A protein surface that mixes exposed charges with nonpolar patches sets a binder two tasks at once: it must cover the greasy side chains and compensate each charged group for any water it displaces. The target here, a VapC family toxin of a type II toxin-antitoxin system from Actinomycetes, presented such a surface, with several carboxylates and an arginine among its hydrophobic residues. The binder was an antibody Fv. All structures and binding outcomes described here were computed, not measured.

Target sequence: MLPEEVAVSAITMAELAAGPHATEDPHERARRQDRLQRAEATFDPVPFDGDAARCYGRIYAAVISANRKARGARAVDLLIAATALAEDIPLFTRNSRDFMVLMPLIDVVQV

Starting binder: VH: QVQLVQSGAEVKKPGASVKVSCKASGYNFRISFIHWVRQAPGQGLEWIGKILPLNDEKHFNQKFEDRATLTVDRSTSTVYMELSSLRSEDTAVYYCAKLSKHDSSYWGQGTTVTVSS VL: DIQMTQSPSSLSASVGDRVTITCRTSGNIGSYLAWYQQKPGKAPKLLIYNANYLADAVPSRFSGSGSGTDYTLTISSLQPEDFATYYCQHYYDDPLTFGGGTKVEIK

Modelled complex:
Amino acid sequence: MLPEEVAVSAITMAELAAGPHATEDPHERARRQDRLQRAEATFDPVPFDGDAARCYGRIYAAVISANRKARGARAVDLLIAATALAEDIPLFTRNSRDFMVLMPLIDVVQV
Amino acid sequence: QVQLVQSGAEVKKPGASVKVSCKASGYNFRISFIHWVRQAPGQGLEWIGKILPLNDEKHFNQKFEDRATLTVDRSTSTVYMELSSLRSEDTAVYYCAKLSKHDSSYWGQGTTVTVSS
Amino acid sequence: DIQMTQSPSSLSASVGDRVTITCRTSGNIGSYLAWYQQKPGKAPKLLIYNANYLADAVPSRFSGSGSGTDYTLTISSLQPEDFATYYCQHYYDDPLTFGGGTKVEIK
């Protein structure tokens, strides 16, 4: 787990906020609500602003150059990557393989 | 304001080691790579390596891998570069830098290391 | 390692001249290329990133172009403060490498 001072994208916070609403199991809903509340208490989310939107274009171009399509789930990941590029920080992910196409443009750190 | 402040000039004999510090401020120190670059007198720039303070992830130019050590003191937001088995060819200005893949790079003021007998 | 070959190694030009500096790479670097300006006794300053994007606070007389293995820095109208050495640098993979530099002297 990353230290408490690590920046978190506002897009990541939006995904965490959707989590409690995506399950019908009361126990899982409670766990997801607790995870959201802890993240909100721990992180000051990095907004997705105009600079990040400009960086999204560069991220999108890199994906297209690798003959891959932007999709819904991948589109969200690309927004997070654009936020990391705009802030000049690595993308922290459990799934570094999925982002190898972006690695010259951004640093990717497996967590 | 991003600021990188390096330790002062060093004079060393061949075979010794030198340790240069780089104190960072004005940004989230732990989650950004710090790079080390050197420049011999009248020469170009040469990348030594980089470190991520969060987890001590390190990458080196193979030329320096067996002589360079990068460490971090998170409590003081300081990165250290140590170069061992010094030769006269290691005489250079050593820079730490927050290199950007987007619009802004920040460099320390440089630390002159002189290796002479 | 990707080698960066800069030309010319030095040049002299007058204020107002158009100056062109080239950087050739030993392999395709996908436009992951930066240009730096360095004045004597100072650290390098980023001018151009991703081959053709202008860095923060850099005057618009600077521009970058190129792709693949051939890249160019252009100063459209040379000013007295542009006396410096210019370096290309790739960030396609590790190790990062720099060109040998181009020293620009004002007549």

The prefixes H: and L: mark the binder's heavy and light chains, each numbered sequentially, and target residues carry no prefix. In the starting model, H:I31 and H:L54 covered a nonpolar patch around V6 and F92, while H:K50 and H:K101 formed salt bridges with D107. The light chain lay against R58, P104 and L105. Each design was made from the best one so far, called the template.

Design 1 swapped N to D at position H:28, S to T at H:32 and Y to R at L:32, and was predicted to reduce affinity relative to the template. H:N28 had donated a hydrogen bond to the E5 backbone, H:S32 had grazed D88 and I89, and L:Y32 had rested on P104 and L105. The variant could not be placed reliably, so losing the donor or the ring was only a possible cause.

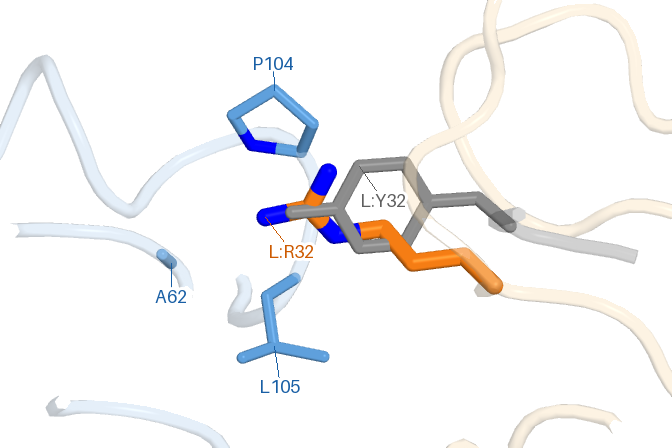
Y to R at L:32 near A62, P104 and L105, with the old side chain gray, the new one orange and target residues blue. Each close-up shows one of several predicted models, with close polar atoms joined by dashes; some don't hold up in repeat predictions, and the text doesn't count them.

Design 2, S to I at position H:104, was expected to bind about as tightly as the template. The serine had only brushed D88, and isoleucine found no steady partner. Nearby, H:H102 lost its hydrogen bond to D51, but H:D103 also ceased to crowd that like charge, so the effects may have cancelled. The swap was not kept.

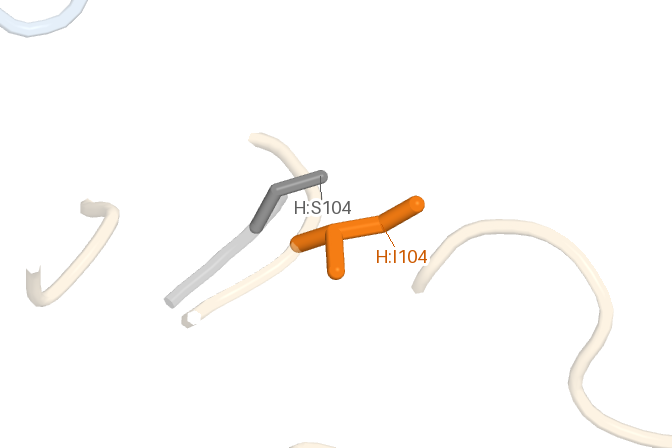
S to I at H:104, with no target residue close enough to draw.

Design 3 combined R to K at position H:30, L to F at H:52 and S to I at L:31, which seemed unfavorable to modelled binding. In the template, H:R30 paired with E5, H:L52 touched V109 and L:S31 had no lasting contact. A phenyl ring may have been too bulky beside V109, but no dependable pose emerged to show this.

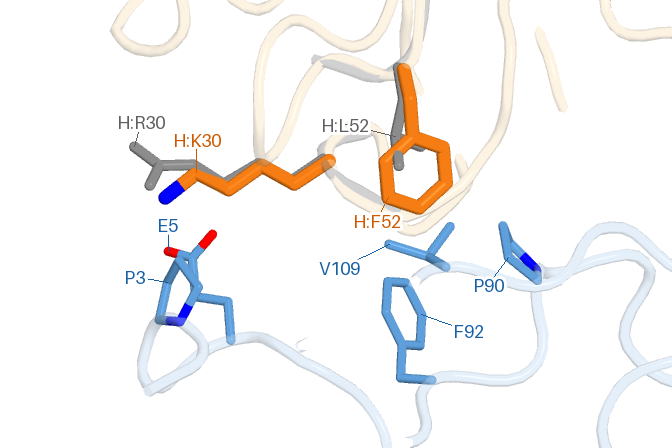
L to F at H:52 and R to K at H:30, laid onto the template's pose near P3, E5, P90, F92 and V109.

With R to H at position H:30, H to F at H:102 and Y to M at L:32, design 4 was predicted to bind less avidly. Its placement was uncertain. The swaps replaced the partner of E5, the ring on P104 and L105, and a histidine that lay against C55 and A86 while hydrogen bonding to D51. Phenylalanine could not supply that bond, though any of the swaps might have been responsible.

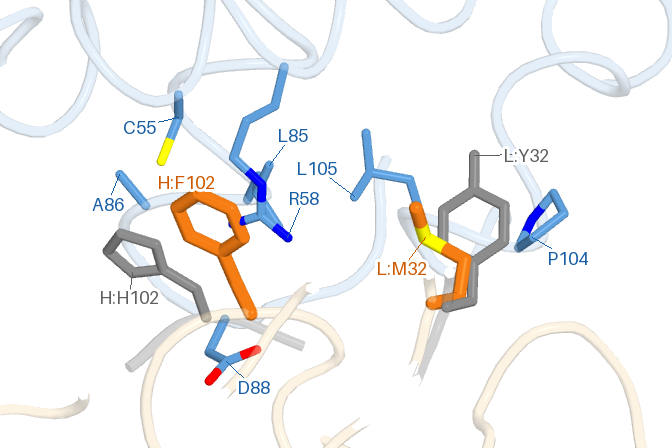
H to F at H:102 and Y to M at L:32, overlaid on the template's pose near C55, R58, A86, P104 and L105.

Design 5 swapped S to I at position H:32, L to H at H:99 and H to M at H:102, and its computed affinity declined. Again the geometry was unresolved. Of the original residues, only H:H102 had engaged the target substantially, making the loss of its polar ring a plausible but unisolated cause.

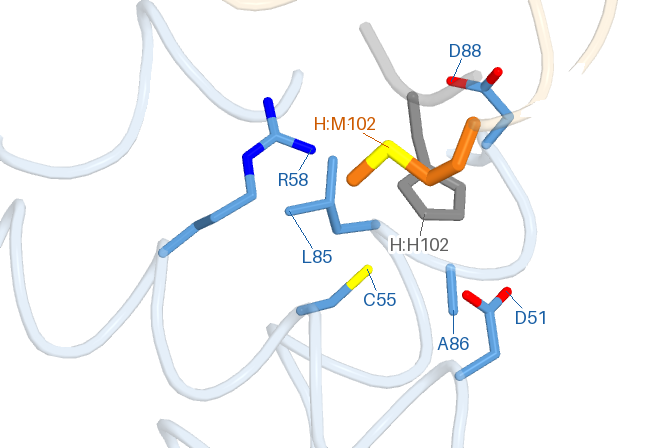
H to M at H:102, overlaid on the template's pose among D51, C55, R58, L85, A86 and D88.

Design 6, D to K at position H:103, was predicted to enhance affinity. The aspartate, in the heavy chain's third binding loop, had held a negative charge close to D51 on a target helix. Lysine formed a salt bridge with that same carboxylate, so a single swap apparently turned repulsion into attraction. This design became the template.

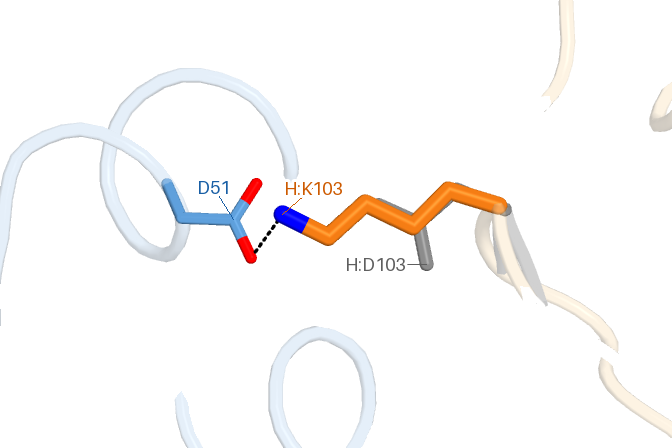
D to K at H:103 beside D51.

Design 7, with K to T at position H:58, K to D at H:103 and S to A at H:105, was expected to bind more weakly. It gave no trustworthy pose. Neither H:K58 nor H:S105 had steadily touched the target, so surrendering the salt bridge to D51 was the simplest explanation.

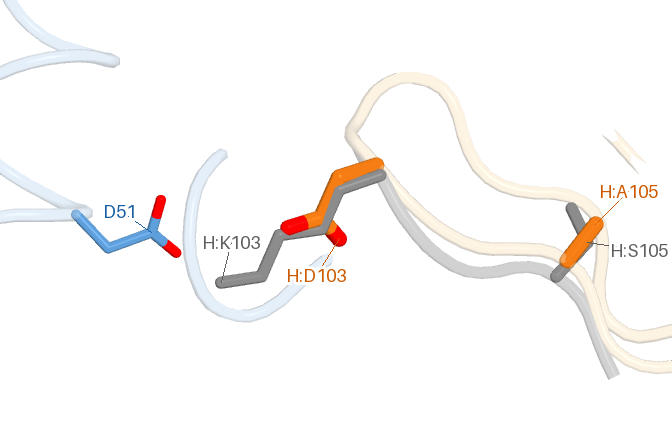
K to D at H:103 and S to A at H:105, shown with D51.

Design 8 swapped N to E at position L:50 and Y to L at L:53, a pair that appeared favorable to modelled binding. Both original residues, in the light chain's second binding loop, had leaned on R58 without balancing its charge. Glutamate now made a salt bridge with it, while leucine maintained the packing. H:H102 also settled against D88, and H:N28 regained its bond to the E5 backbone. Both swaps entered the template.

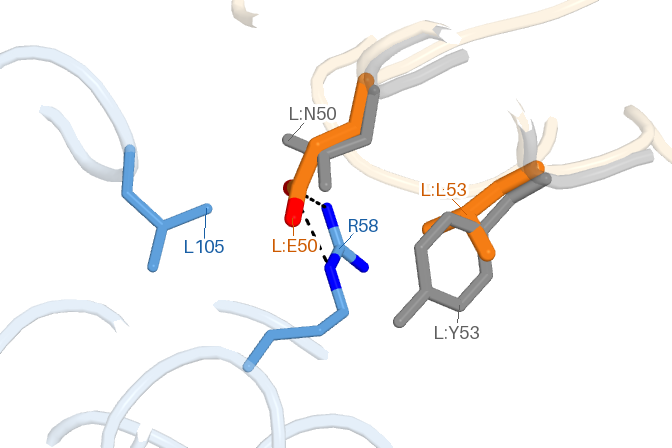
N to E at L:50 and Y to L at L:53 near R58 and L105.

With E to P at position L:50, design 9 was predicted to bind less avidly. Proline scarcely reached R58, and H:H102 slipped off D88, although L:Y91 gained contact with P104. This lone swap supported a role for the salt bridge, with the caveat that proline might also have constrained the loop.

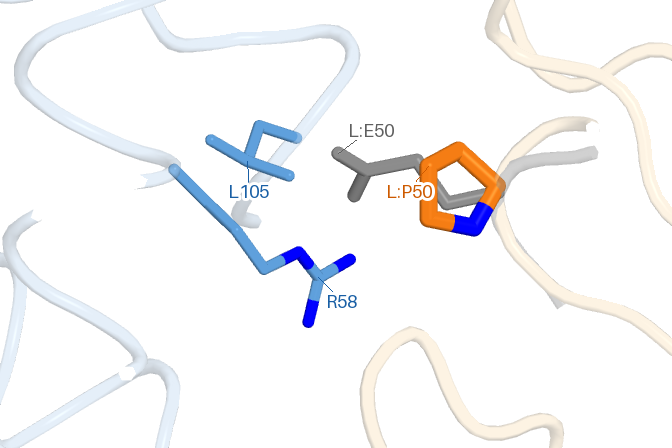
E to P at L:50 near R58 and L105.

Design 10 swapped L to R at position H:99 and Y to F at L:32, and its computed affinity fell far below the template's. H:L99 had only skimmed D88, whereas L:Y32 had covered P104 and L105. A poorly accommodated arginine or the missing hydroxyl could have mattered, but without a credible pose the size of the loss went unexplained.

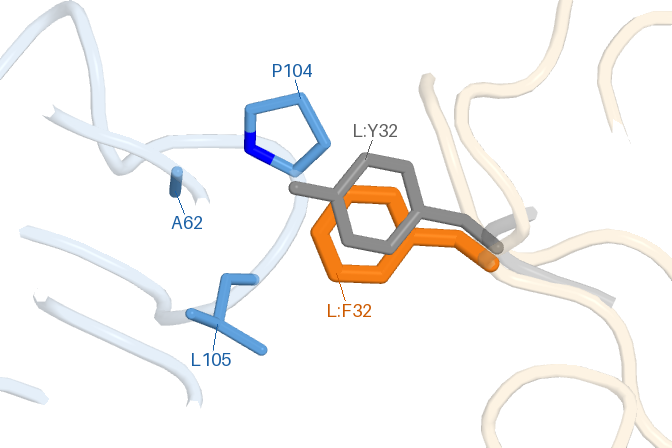
Y to F at L:32, laid onto the template's pose near A62, P104 and L105.

Design 11, H to N at position H:102 with E to N at L:50, was predicted to reduce affinity. The histidine had hydrogen bonded to D51 and R58 while nestling among C55, L85, A86 and D88. Its smaller replacement bonded to R58, A86 and D88 but gave up that packing and the bond to D51. Meanwhile L:N50 touched R58 without a salt bridge. The new hydrogen bonds apparently did not repay these combined losses.

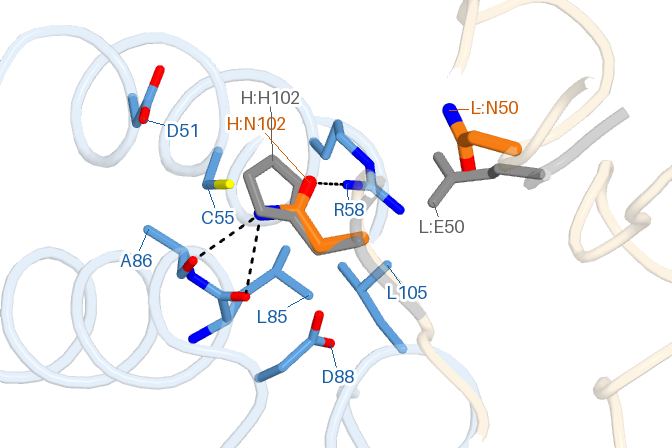
H to N at H:102 and E to N at L:50, with D51, C55, R58, L85, A86, D88 and L105.

Design 12, with S to G at position H:32, S to T at H:104 and D to V at L:93, was expected to bind about as tightly as the template. Glycine lost faint contacts with D88 and I89, threonine still grazed D88, and position L:93 remained unengaged. H:K98 gained a salt bridge to D88 without evident net benefit, and the template was retained.

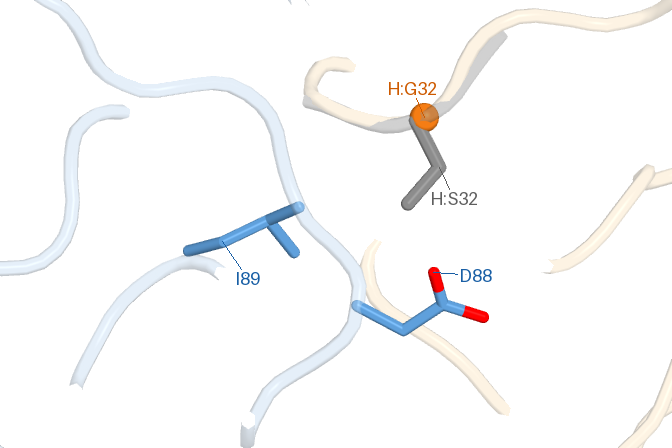
S to G at H:32 near D88 and I89.

Design 13 swapped I to L at position H:31, E to N at L:50 and L to Y at L:53, which seemed unfavorable to modelled binding. Leucine covered V6, I89 and F92 as isoleucine had, although H:L52 left V109 and H:H102 left D88. The light chain reversions kept contact with R58 but removed its charged partner, probably contributing to the decline.

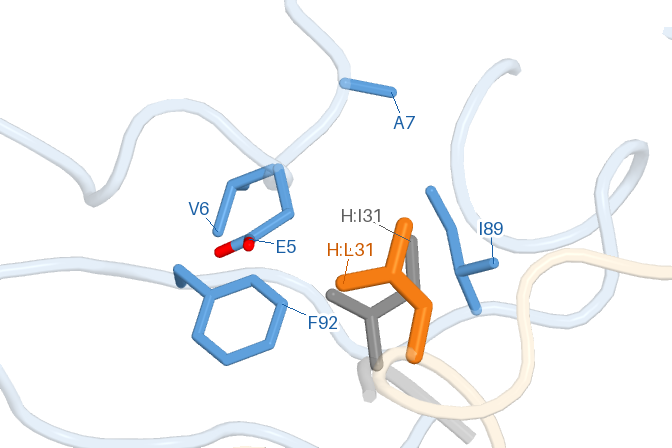
I to L at H:31 among E5, V6, A7, I89 and F92.

With R to Y at position H:30 and S to Y at H:100, design 14 was predicted to bind less avidly. H:Y30 lay against E5 much as arginine had in the template, but H:Y100 lost the serine's hydrogen bond to D88. Contacts from H:I31 to V6 and H:H102 to D88 also vanished, suggesting that the added bulk disturbed neighboring residues.

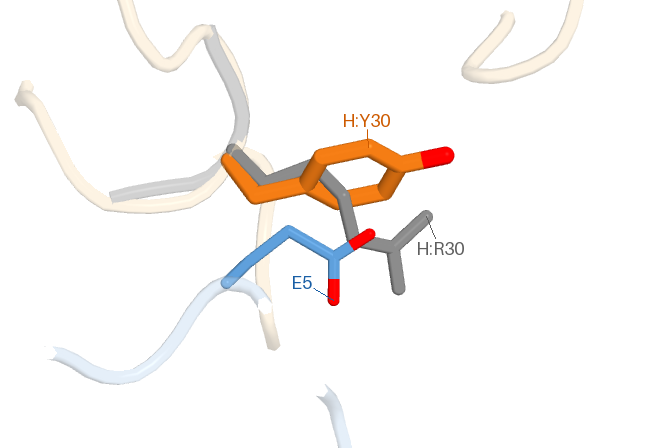
R to Y at H:30 beside E5.

Design 15 swapped K to R at position H:98 and Y to F at L:49, and its computed affinity was on par with the template's. Where lysine had brushed D88, arginine hydrogen bonded to the backbone of E87 and D88, a gain perhaps offset by H:H102 losing its packing on D88. The framework ring at L:49 rested on R58 with or without its hydroxyl. Neither swap was kept.

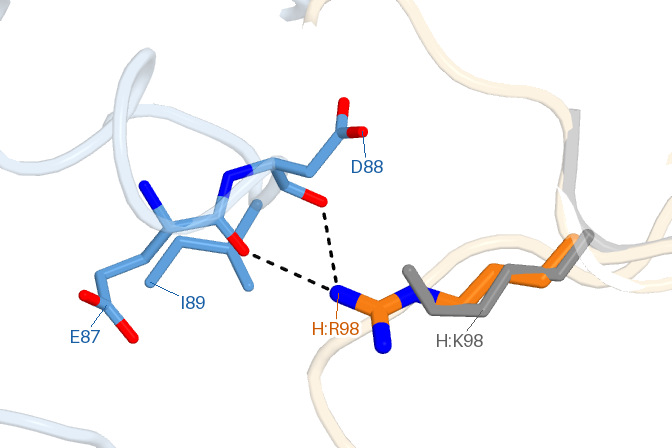
K to R at H:98 near E87, D88 and I89.

Design 16, R to G at position H:30, was predicted to preserve affinity. Removing the side chain ended its contact with E5, implying that this contact had contributed little despite appearing as a salt bridge in the starting model. The template kept its arginine.

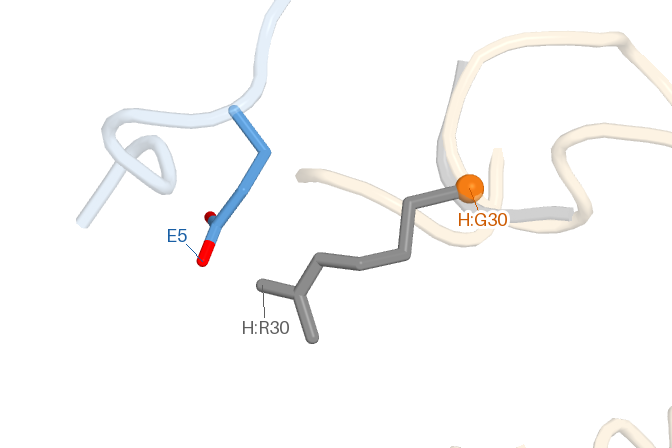
R to G at H:30 beside E5.

Design 17, with S to D at position H:105, S to I at L:31 and D to V at L:93, was expected to bind more tightly. None of these positions steadily touched the target before or after, so the contacts did not explain the gain. An indirect effect on loop shape was possible, but no single swap could be credited. All three were carried forward.

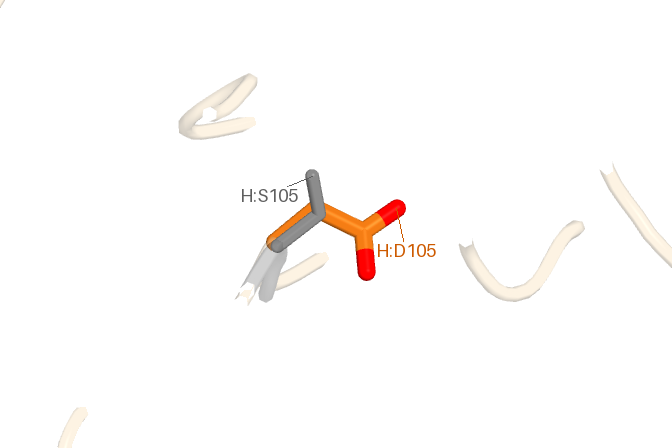
S to D at H:105, with no target residue close enough to draw.

Design 17 was the best overall and was predicted to bind far better than the starting antibody, with moderate confidence in its modelled interface. It differed from the start by H:K103, H:D105, L:I31, L:E50, L:L53 and L:V93.

Final binder: VH: QVQLVQSGAEVKKPGASVKVSCKASGYNFRISFIHWVRQAPGQGLEWIGKILPLNDEKHFNQKFEDRATLTVDRSTSTVYMELSSLRSEDTAVYYCAKLSKHKSDYWGQGTTVTVSS VL: DIQMTQSPSSLSASVGDRVTITCRTSGNIGIYLAWYQQKPGKAPKLLIYEANLLADAVPSRFSGSGSGTDYTLTISSLQPEDFATYYCQHYYVDPLTFGGGTKVEIK

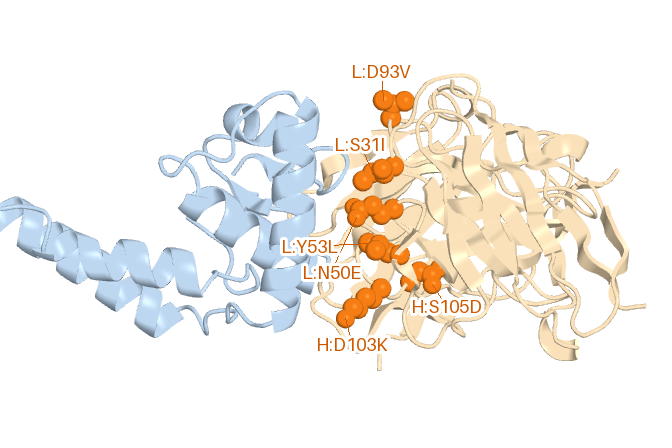
The final complex, with the target pale blue, the binder pale orange and side chains that differ from the start as orange spheres.

The predictions favored a binder that answered the target's charges locally: lysine at H:103 for D51, glutamate at L:50 for R58, and the unvaried lysines at H:50 and H:101 for D107. Between these, the preferred designs kept a small hydrogen bonding residue at H:100 and a histidine at H:102, able both to pack and to make polar bonds. Nonpolar cover came from H:I31, H:F33, H:L52 and H:L54 over the region of V6, P90, F92 and V109, from L:L53 against R58, and from L:Y32 and L:Y92 around P104. Position H:30 needed no side chain at all.

The predictions argued against placing an acid beside D51 or leaving R58 without its counter-charge. Less certainly, because the swaps came in groups, they also disfavored replacing H:H102, H:L99 or L:Y32, or putting a large ring at H:52 or H:100.